# Designing a minibinder against a Longimonas CARDB domain-containing protein

A methionine sits on the last strand of this target, a CARDB domain-containing protein from Longimonas, and offers a flexible, nonpolar side chain to pack against. Valine, proline and isoleucine lie nearby, along with a polar stretch of glutamine, histidine and glutamates. The binder is a 91-residue minibinder that meets this surface mainly with its own strands.

Target sequence: MLSLLLLGGIGVGCGSDASSRSEDIEVRNFRYVEQPNGEREFTADVHNTGSEDIPIAQIEVSLFDETGAQMGTQHIEVEDIPSNGSRSFTQALAHDGPVGQARVNSVMVP

Starting binder: RPPIIRFRIRYRSPEAAAERVLARIREAYADDPDATVYVFAPRLEEPGPDGRPLARLFAIVKRRGRFETLLDYVDLPVDSGDEVELEYVAR

Predicted complex (target, then binder):
């Protein structure tokens, strides 16, 4: 026998059910690139290893100058990440200085 | 000049603080059906010199297809019962 309850929650609520989903998110193939026209951007694939869709994840990217000193962070929001699926993103760098390197620091799910 | 809204809360845990902040911000946007507010679960930080751990709270809004920060990372003492004054931009 199974417990057939759950589908219930019609509430799109925030509620407590999304609090641990950040562990289901994997950021793959993260790259910081400069395009031929000089535009600087981040690209990656965001994969949800969990069994429920994730309406939004926020990726925090740490930014470093060419000497390796941290210059700041940028947040990237990725929406509608299906269960057992991926979403790719391309996001322009929102910093004016000479960013030499960038790394994913953390992922948060509301 | 967007308005900055301040409020004081008491809370027993960073999670309870996040829930109360979310409720206050949702109330501020109650008449805007195009706004969706997200308050992220607080992350614990290592303690400062007095040994007291802190938690960070962060909130954003999506309006008309764009995300804006409502509350930047705010350090919350983990002790229950503390009052904290928080600011956010209501727009």
């Amino acid at each position: 026998m199974l417990s057939l309850l759950l589908l219930g929650g019609i509430g799109v609520g925030c509620g407590s059910d999304a609090s641990s989903r950040s562990e289901d998110i994997e950021v793959r193939n993260f790259r910081y690139v400069e395009q031929p026209n000089g535009e600087r951007e981040f690209t990656a694939d965001v994969h949800n290893t969990g069994s429920e869709d994730i309406p939004i994840a926020q990726i925090e990217v740490s930014l470093f100058d060419e000497t390796g000193a941290q210059m700041g962070t940028q947040h990237i929001e990725v929406e509608d990440i299906p269960s057992n699926g991926s979403r790719s993103f391309t996001q322009a760098l929102a910093h004016d200085g000479p960013v030499g390197q960038a790394r994913v620091n953390s992922v948060m799910v509301p | 000049r967007p308005p900055i809204i301040r409020f004081r809360i008491r809370y027993r845990s960073p999670e309870a603080a996040a829930e109360r902040v979310l409720a206050r911000i949702r109330e501020a946007y109650a008449d805007d059906p195009d706004a969706t507010v997200y308050v992220f679960a607080p992350r614990l930080e290592e303690p400062g010199p007095d040994g007291r751990p802190l938690a960070r709270l962060f909130a954003i809004v999506k309006r008309r297809g764009r995300f804006e920060t409502l509350l930047d990372y705010v350090d919350l003492p983990v002790d229950s019962g503390d009052e904290v004054e928080l600011e956010y931009v209501a727009r």

All structures here are computed, and each change in binding reflects how a model rates the predicted interface, with nothing measured. Each design is made from, and compared with, the parent, meaning the best design so far.

## Y38W/F58R

The binder's Y38, on strand 2, rests against target I56 and P110, while its F58, on strand 3, lies against target Q58 and H75. Replacing them with tryptophan and arginine gives a large gain in predicted affinity, and this design becomes the parent.

W38 keeps the same partners with a broader ring. R58 hydrogen-bonds to target Q58 and touches M108. The binder shifts, its T69 gaining a hydrogen bond to target Q58 and its Y73 losing those to target E60 and H75. Arginine plausibly suits these polar surroundings better than phenylalanine, but the two replacements cannot be credited separately.

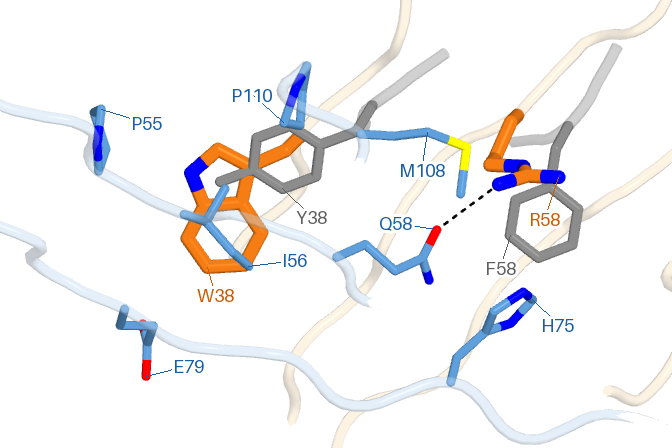
Y38W/F58R near target I56, Q58, H75, M108 and P110, with old side chains in gray, new ones in orange and target residues in blue. Dashes in these pictures mark polar contacts in a single prediction; the text goes by what most predictions agree on, which may be fewer bonds.

## P42Q

Binder P42, on strand 2, only grazes target M1. The P42Q variant shows greatly improved binding in the model and becomes the parent, carrying W38 and R58 with it.

Q42 packs against target M108 and hydrogen-bonds to the backbone of V107. The pose adjusts, bringing binder W38 onto target P55 and binder F40 onto target I56. Proline lacks a backbone NH and fits poorly in strands, so removing it may matter as much as adding glutamine.

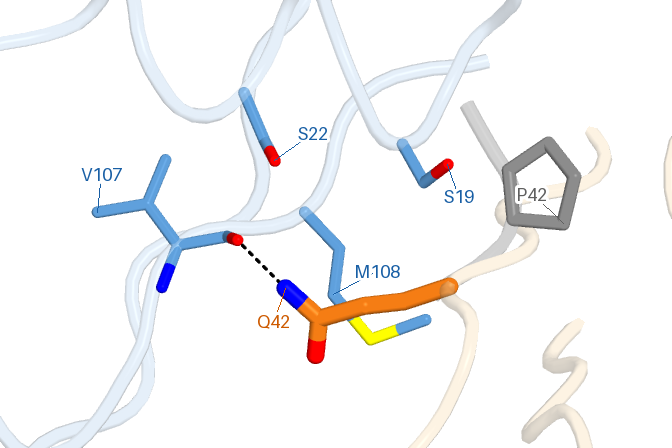
P42Q near target S19, V107 and M108, with the old binder laid onto the new pose.

## F40S

Binder F40, on strand 2, contacts target I56, Q58, M108, V109 and P110. Compared with the parent, F40S is predicted to reduce affinity sharply.

Serine reaches only target P110, and in the shifted pose binder Q42 loses its hold on target V107 and M108. A small polar side chain probably leaves this largely nonpolar patch uncovered.

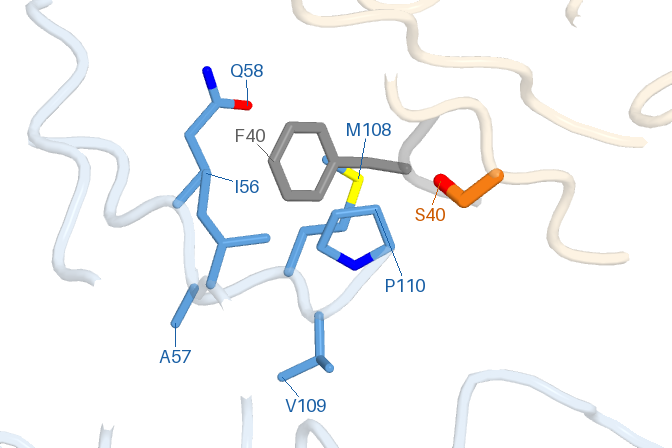
F40S beside target I56, Q58, M108, V109 and P110.

## V39Y/F67Q

Binder V39, on strand 2, just brushes target P110, whereas F67, on strand 4, lies across target I56, E77 and E79. The V39Y/F67Q variant is predicted to be a much weaker binder than the parent.

The model finds no reliable placement for it. Losing the aromatic cover over target I56 could be responsible, as could fitting a bulky tyrosine into strand 2.

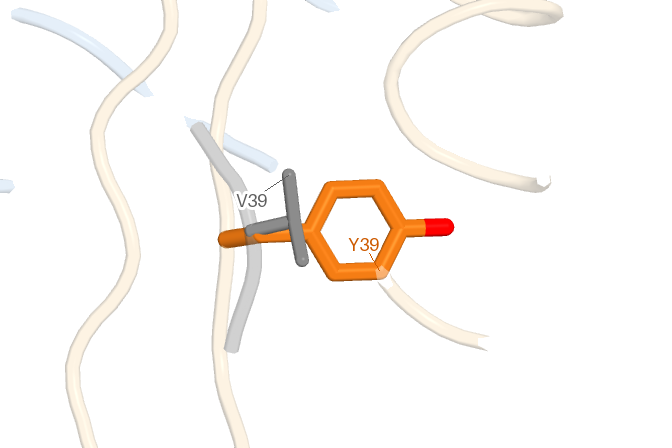
V39Y laid onto the parent's pose, with no target residue close enough to draw.

## F40H

Histidine takes the place of binder F40, the ring spanning target I56, Q58 and M108 through P110. The result is a large loss of predicted affinity.

The binder adopts a different pose, in which H40 touches target M108 through P110 and hydrogen-bonds to the V109 backbone, but misses I56 and Q58. A smaller, more polar ring seems a poor substitute, even with an added hydrogen bond.

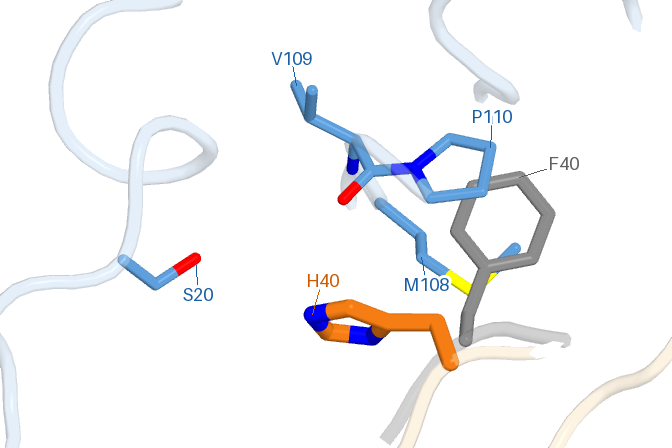
F40H near target M108, V109 and P110, with the old binder laid onto the new pose.

## F40R/A41K

Here binder F40, on the target's nonpolar patch, changes along with A41, which lightly touches target A18, S19, M108 and V109. The variant shows greatly reduced binding in the model.

No dependable pose emerges. Two long, positively charged side chains would be costly to bury against methionine, valine and proline, though their separate effects are unknown.

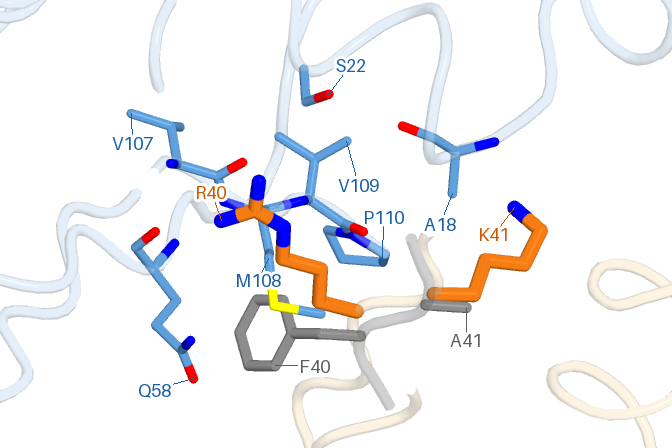
F40R/A41K laid onto the parent's pose, near target A18, Q58, M108, V109 and P110.

## Q42L

Binder Q42 hydrogen-bonds to the target's V107 backbone and leans on M108. Q42L is predicted to roughly preserve affinity, and the parent keeps its glutamine.

Leucine packs against target S19 and M108 without the hydrogen bond. That bond therefore looks dispensable. What glutamine and leucine share, and proline lacks, is a strand-compatible backbone and a side chain that reaches the methionine.

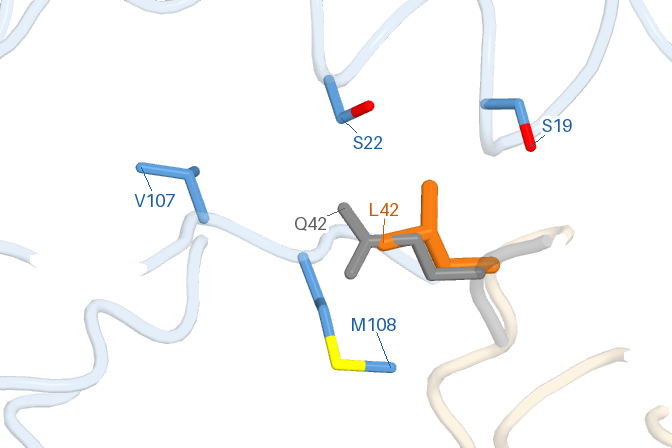
Q42L beside target S19, S22, V107 and M108.

## E15Y/R58K

Binder E15, on helix 1, sits against the like-charged target D17. Binder R58 now hydrogen-bonds to target Q58, packs against Q58 and H75, and forms a salt bridge with E77. The E15Y/R58K variant is a much weaker predicted binder than the parent.

Y15 finds no lasting partner. K58 hydrogen-bonds to target Q58 and H75 but lacks the salt bridge, and binder Q42 loses its contacts as the pose moves. Lysine may be unable to span the partners that arginine's broad guanidinium group reaches, although E15Y could also contribute.

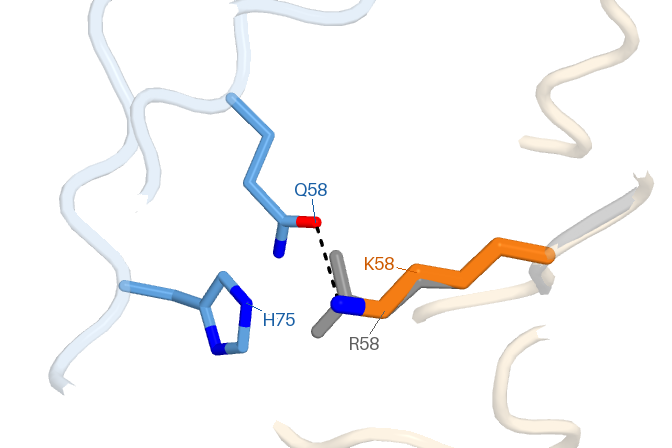
R58K near target Q58 and H75, with the old binder laid onto the new pose.

## E15D

This replacement shortens binder E15, next to target D17, while keeping its negative charge. Predicted affinity falls steeply.

D15 makes no consistent contact, and the binder takes a different pose. Aspartate is less favorable in helices than glutamate, but the contacts do not explain so large an effect.

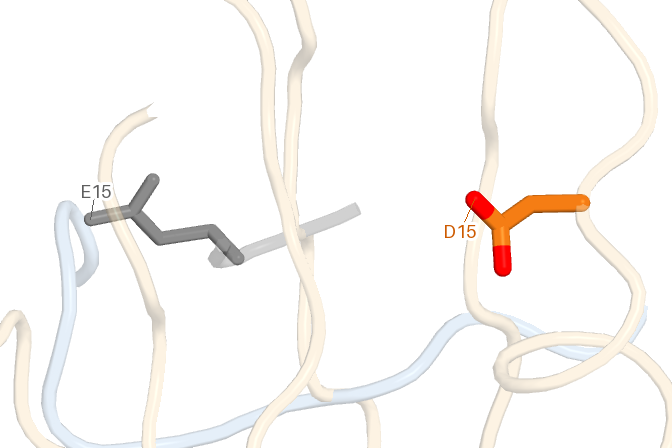
E15D with the old binder laid onto the new pose and no target residue close enough to draw.

## E15D/A41P

The same replacement beside target D17 is paired with proline at binder A41, which skims target A18, S19, M108 and V109. The variant shows essentially unchanged binding in the model, and the parent stays.

D15 grazes target S16, and P41 packs against target P110. Binder Q42 loses its backbone hydrogen bond and R58 its salt bridge, so neither bond is always required. Proline apparently offsets E15D, perhaps through its added packing, which cautions against a simple rule for position 15.

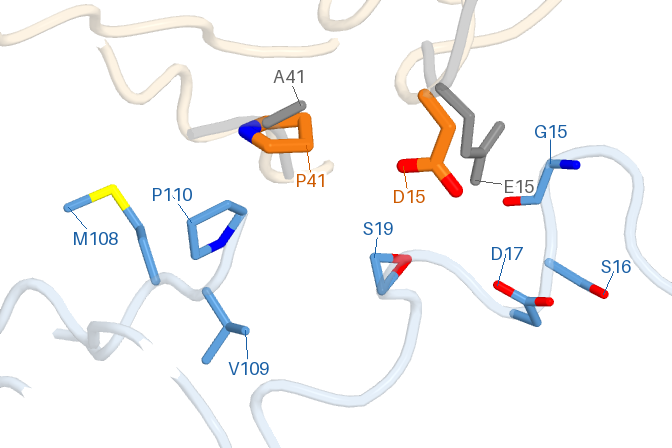
E15D/A41P near target S16, D17, S19, M108 and P110.

## R58M/F67L

Binder R58 engages target Q58, H75 and E77, and binder F67 covers target I56, E77 and E79. Together, R58M and F67L are predicted to reduce affinity greatly.

M58 retains only packing against target Q58, and L67 reaches only target E77. Binder I60 also loses touch with target E77. Lost polar bonds and a smaller covering surface are both plausible causes.

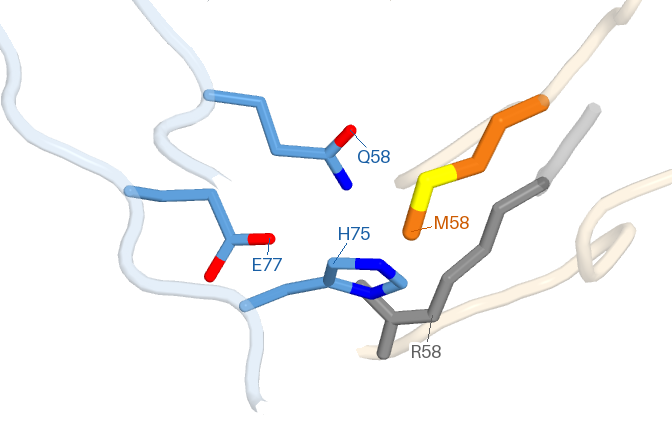
R58M beside target Q58, H75 and E77.

## Q42L/K62I

Leucine again replaces binder Q42, at target V107 and M108, while isoleucine replaces binder K62, a strand 3 residue salt-bridged to target E79. This variant is expected to bind far more weakly than the parent.

Its position on the target is uncertain. Since Q42L alone is tolerated, suspicion falls on K62I, which takes away the countercharge for target E79.

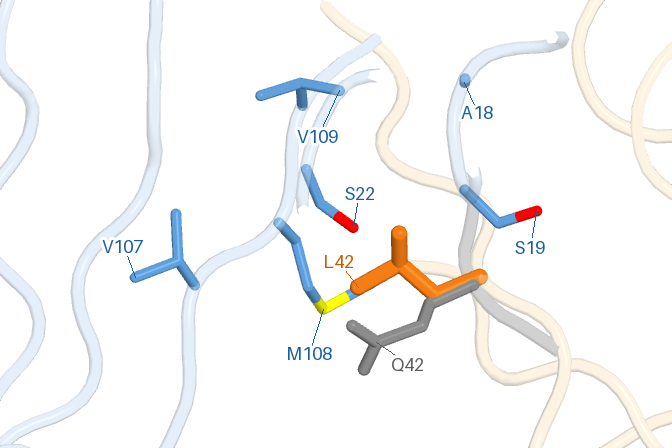
Q42L laid onto the parent's pose, near target S19, S22, V107 and M108.

## V39I/F67R

Binder V39, at the fringe of target P110, gains a methyl group, and binder F67, over target I56, E77 and E79, becomes arginine. The outcome is a large predicted loss of affinity.

I39 remains peripheral. R67 forms a salt bridge with target E79 but leaves I56 and E77, and the pose shifts. F67R is the likelier cause, suggesting that a charge pair does not make up for the ring's packing.

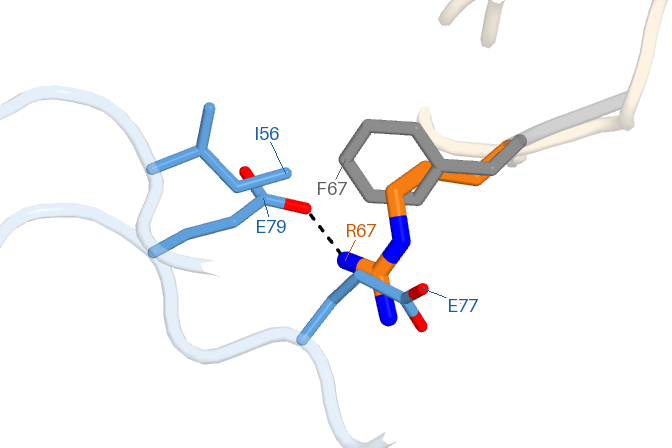
F67R near target I56, E77 and E79, with the old binder laid onto the new pose.

## F40Q/K62M

These replacements affect binder F40, on the patch around target M108, and binder K62, paired with target E79. The variant shows much poorer binding in the model.

No convincing complex is found. The design gives up both an aromatic ring and a salt bridge, and either loss might be enough.

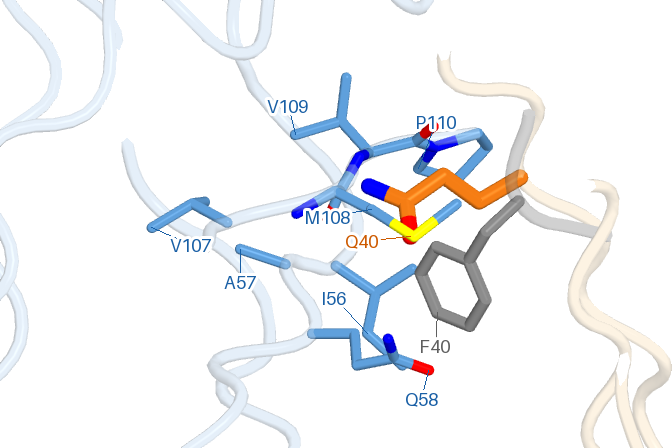
F40Q laid onto the parent's pose, near target I56, Q58, M108, V109 and P110.

## F40I

Isoleucine keeps binder position 40 hydrophobic, where phenylalanine reaches from target I56 and Q58 to M108, V109 and P110. F40I is predicted to reduce affinity by a wide margin.

I40 holds the last three of these partners but misses the first two, and binder R58 and I60 lose contacts with target E77. Hydrophobicity alone seems insufficient without the reach of the phenyl ring.

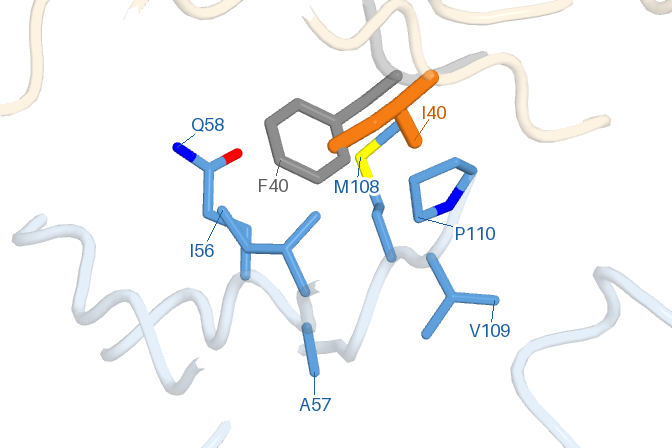
F40I beside target I56, Q58, M108, V109 and P110.

## R58L

Binder R58, the partner of target Q58, H75 and E77, is replaced on its own. The R58L variant is a weaker predicted binder than the parent, though the drop is less severe than for the paired replacements at this position.

Leucine merely packs against target Q58. The pose shifts, and binder Y73 loses its hydrogen bonds to target E60 and H75. This supports a role for arginine's length and polar tip.

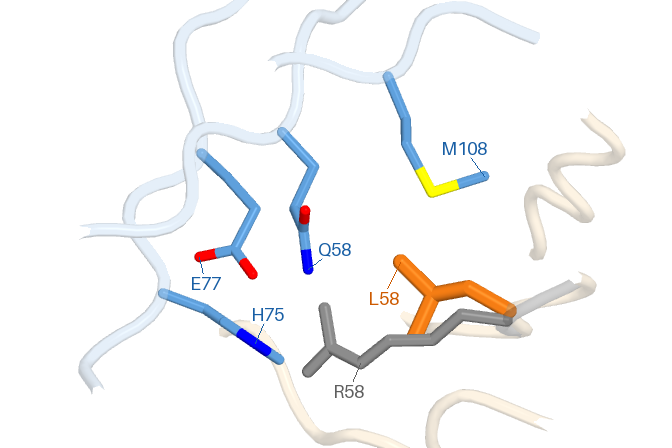
R58L beside target Q58, H75, E77 and M108.

## F40V/Y73H

Binder F40, on the nonpolar patch, changes together with Y73, a loop residue that hydrogen-bonds to target Q58, E60 and H75 and also rests on M108. Predicted affinity drops heavily.

V40 touches only target M108 and P110, and H73 keeps just a hydrogen bond to target E60. Both side chains probably fall short, and the other replacements of F40 suggest that valine alone could account for much of the loss.

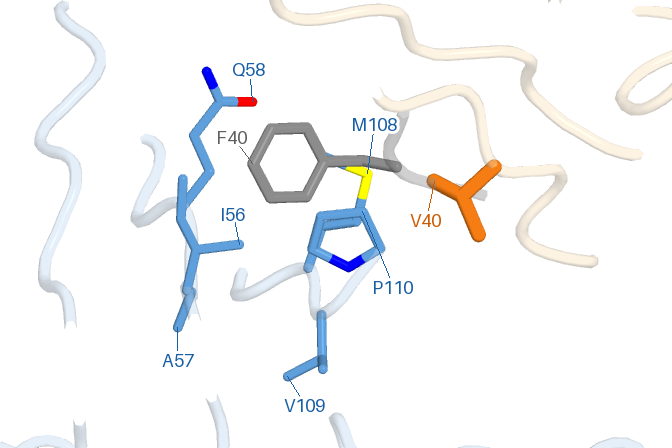
F40V beside target I56, Q58, M108, V109 and P110.

## E15Y/Y73K

Tyrosine replaces binder E15, beside target D17, and lysine replaces binder Y73, amid target Q58, E60, H75 and M108. The variant shows reduced binding in the model.

Y15 has no stable contact, and K73 hardly reaches target E60 despite its complementary charge. Losing Y73's combination of ring packing and hydrogen bonds is a likely cause, but neither replacement is tested alone.

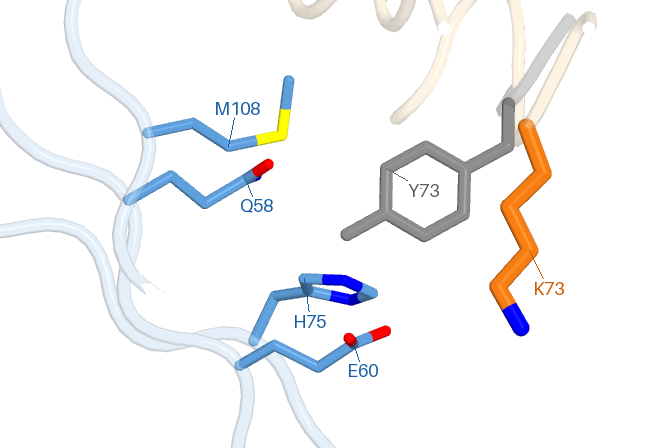
Y73K beside target Q58, E60, H75 and M108.

## R43K

Binder R43, on strand 2, has only a glancing contact with target S19. R43K is predicted to leave affinity about the same, and is not carried forward.

Lysine makes no persistent contact, consistent with a position that contributes little in this pose.

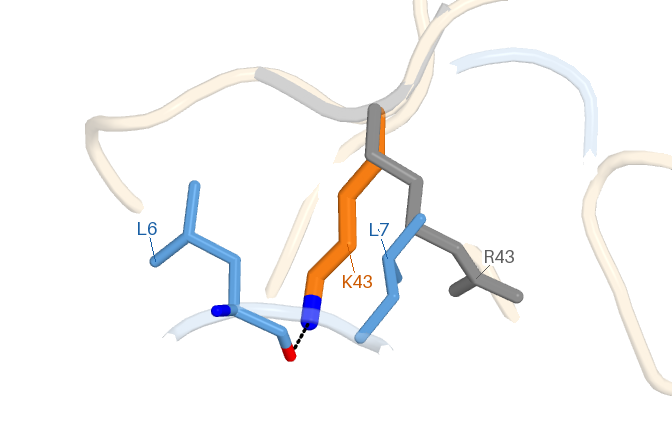
R43K near target L6 and L7, with the old binder laid onto the new pose.

## What the target asks of a binder

The best design overall is Y38W/P42Q/F58R, which has a confidently modelled interface and far higher predicted affinity than the starting binder.

Final binder: RPPIIRFRIRYRSPEAAAERVLARIREAYADDPDATVWVFAQRLEEPGPDGRPLARLRAIVKRRGRFETLLDYVDLPVDSGDEVELEYVAR

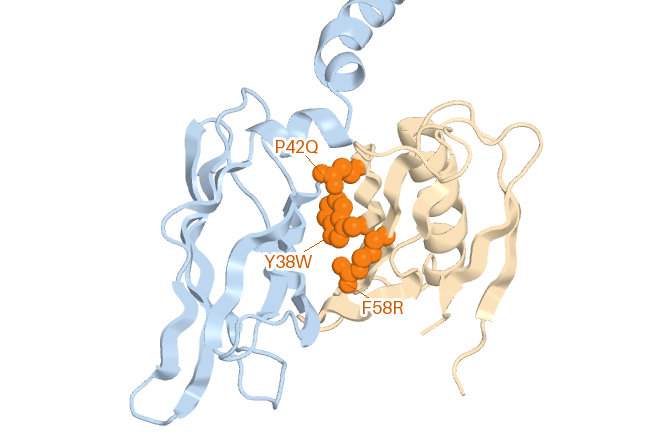
The final complex, with the target in pale blue, the binder in pale orange and the side chains that differ from the start as orange spheres.

The predictions favor broad aromatic cover of the target's nonpolar surface. The clearest case is phenylalanine at binder position 40, linking target I56 and Q58 to M108, V109 and P110. Binder W38 and F67 add further cover around target I56, although their evidence comes from paired replacements. At binder position 42, glutamine or leucine against target M108 is preferred to proline.

On the polar side, the predictions favor arginine at binder position 58 for target Q58, H75 and E77. With less certainty, they favor lysine at binder position 62 for target E79 and tyrosine at binder position 73 for target Q58, E60 and H75.

The changes to avoid are smaller or more polar residues at binder position 40, trading the other interface rings for charges, and making binder R58 or K62 nonpolar. Binder position 43 accepts lysine, while position 15 responds in ways that depend on the rest of the design.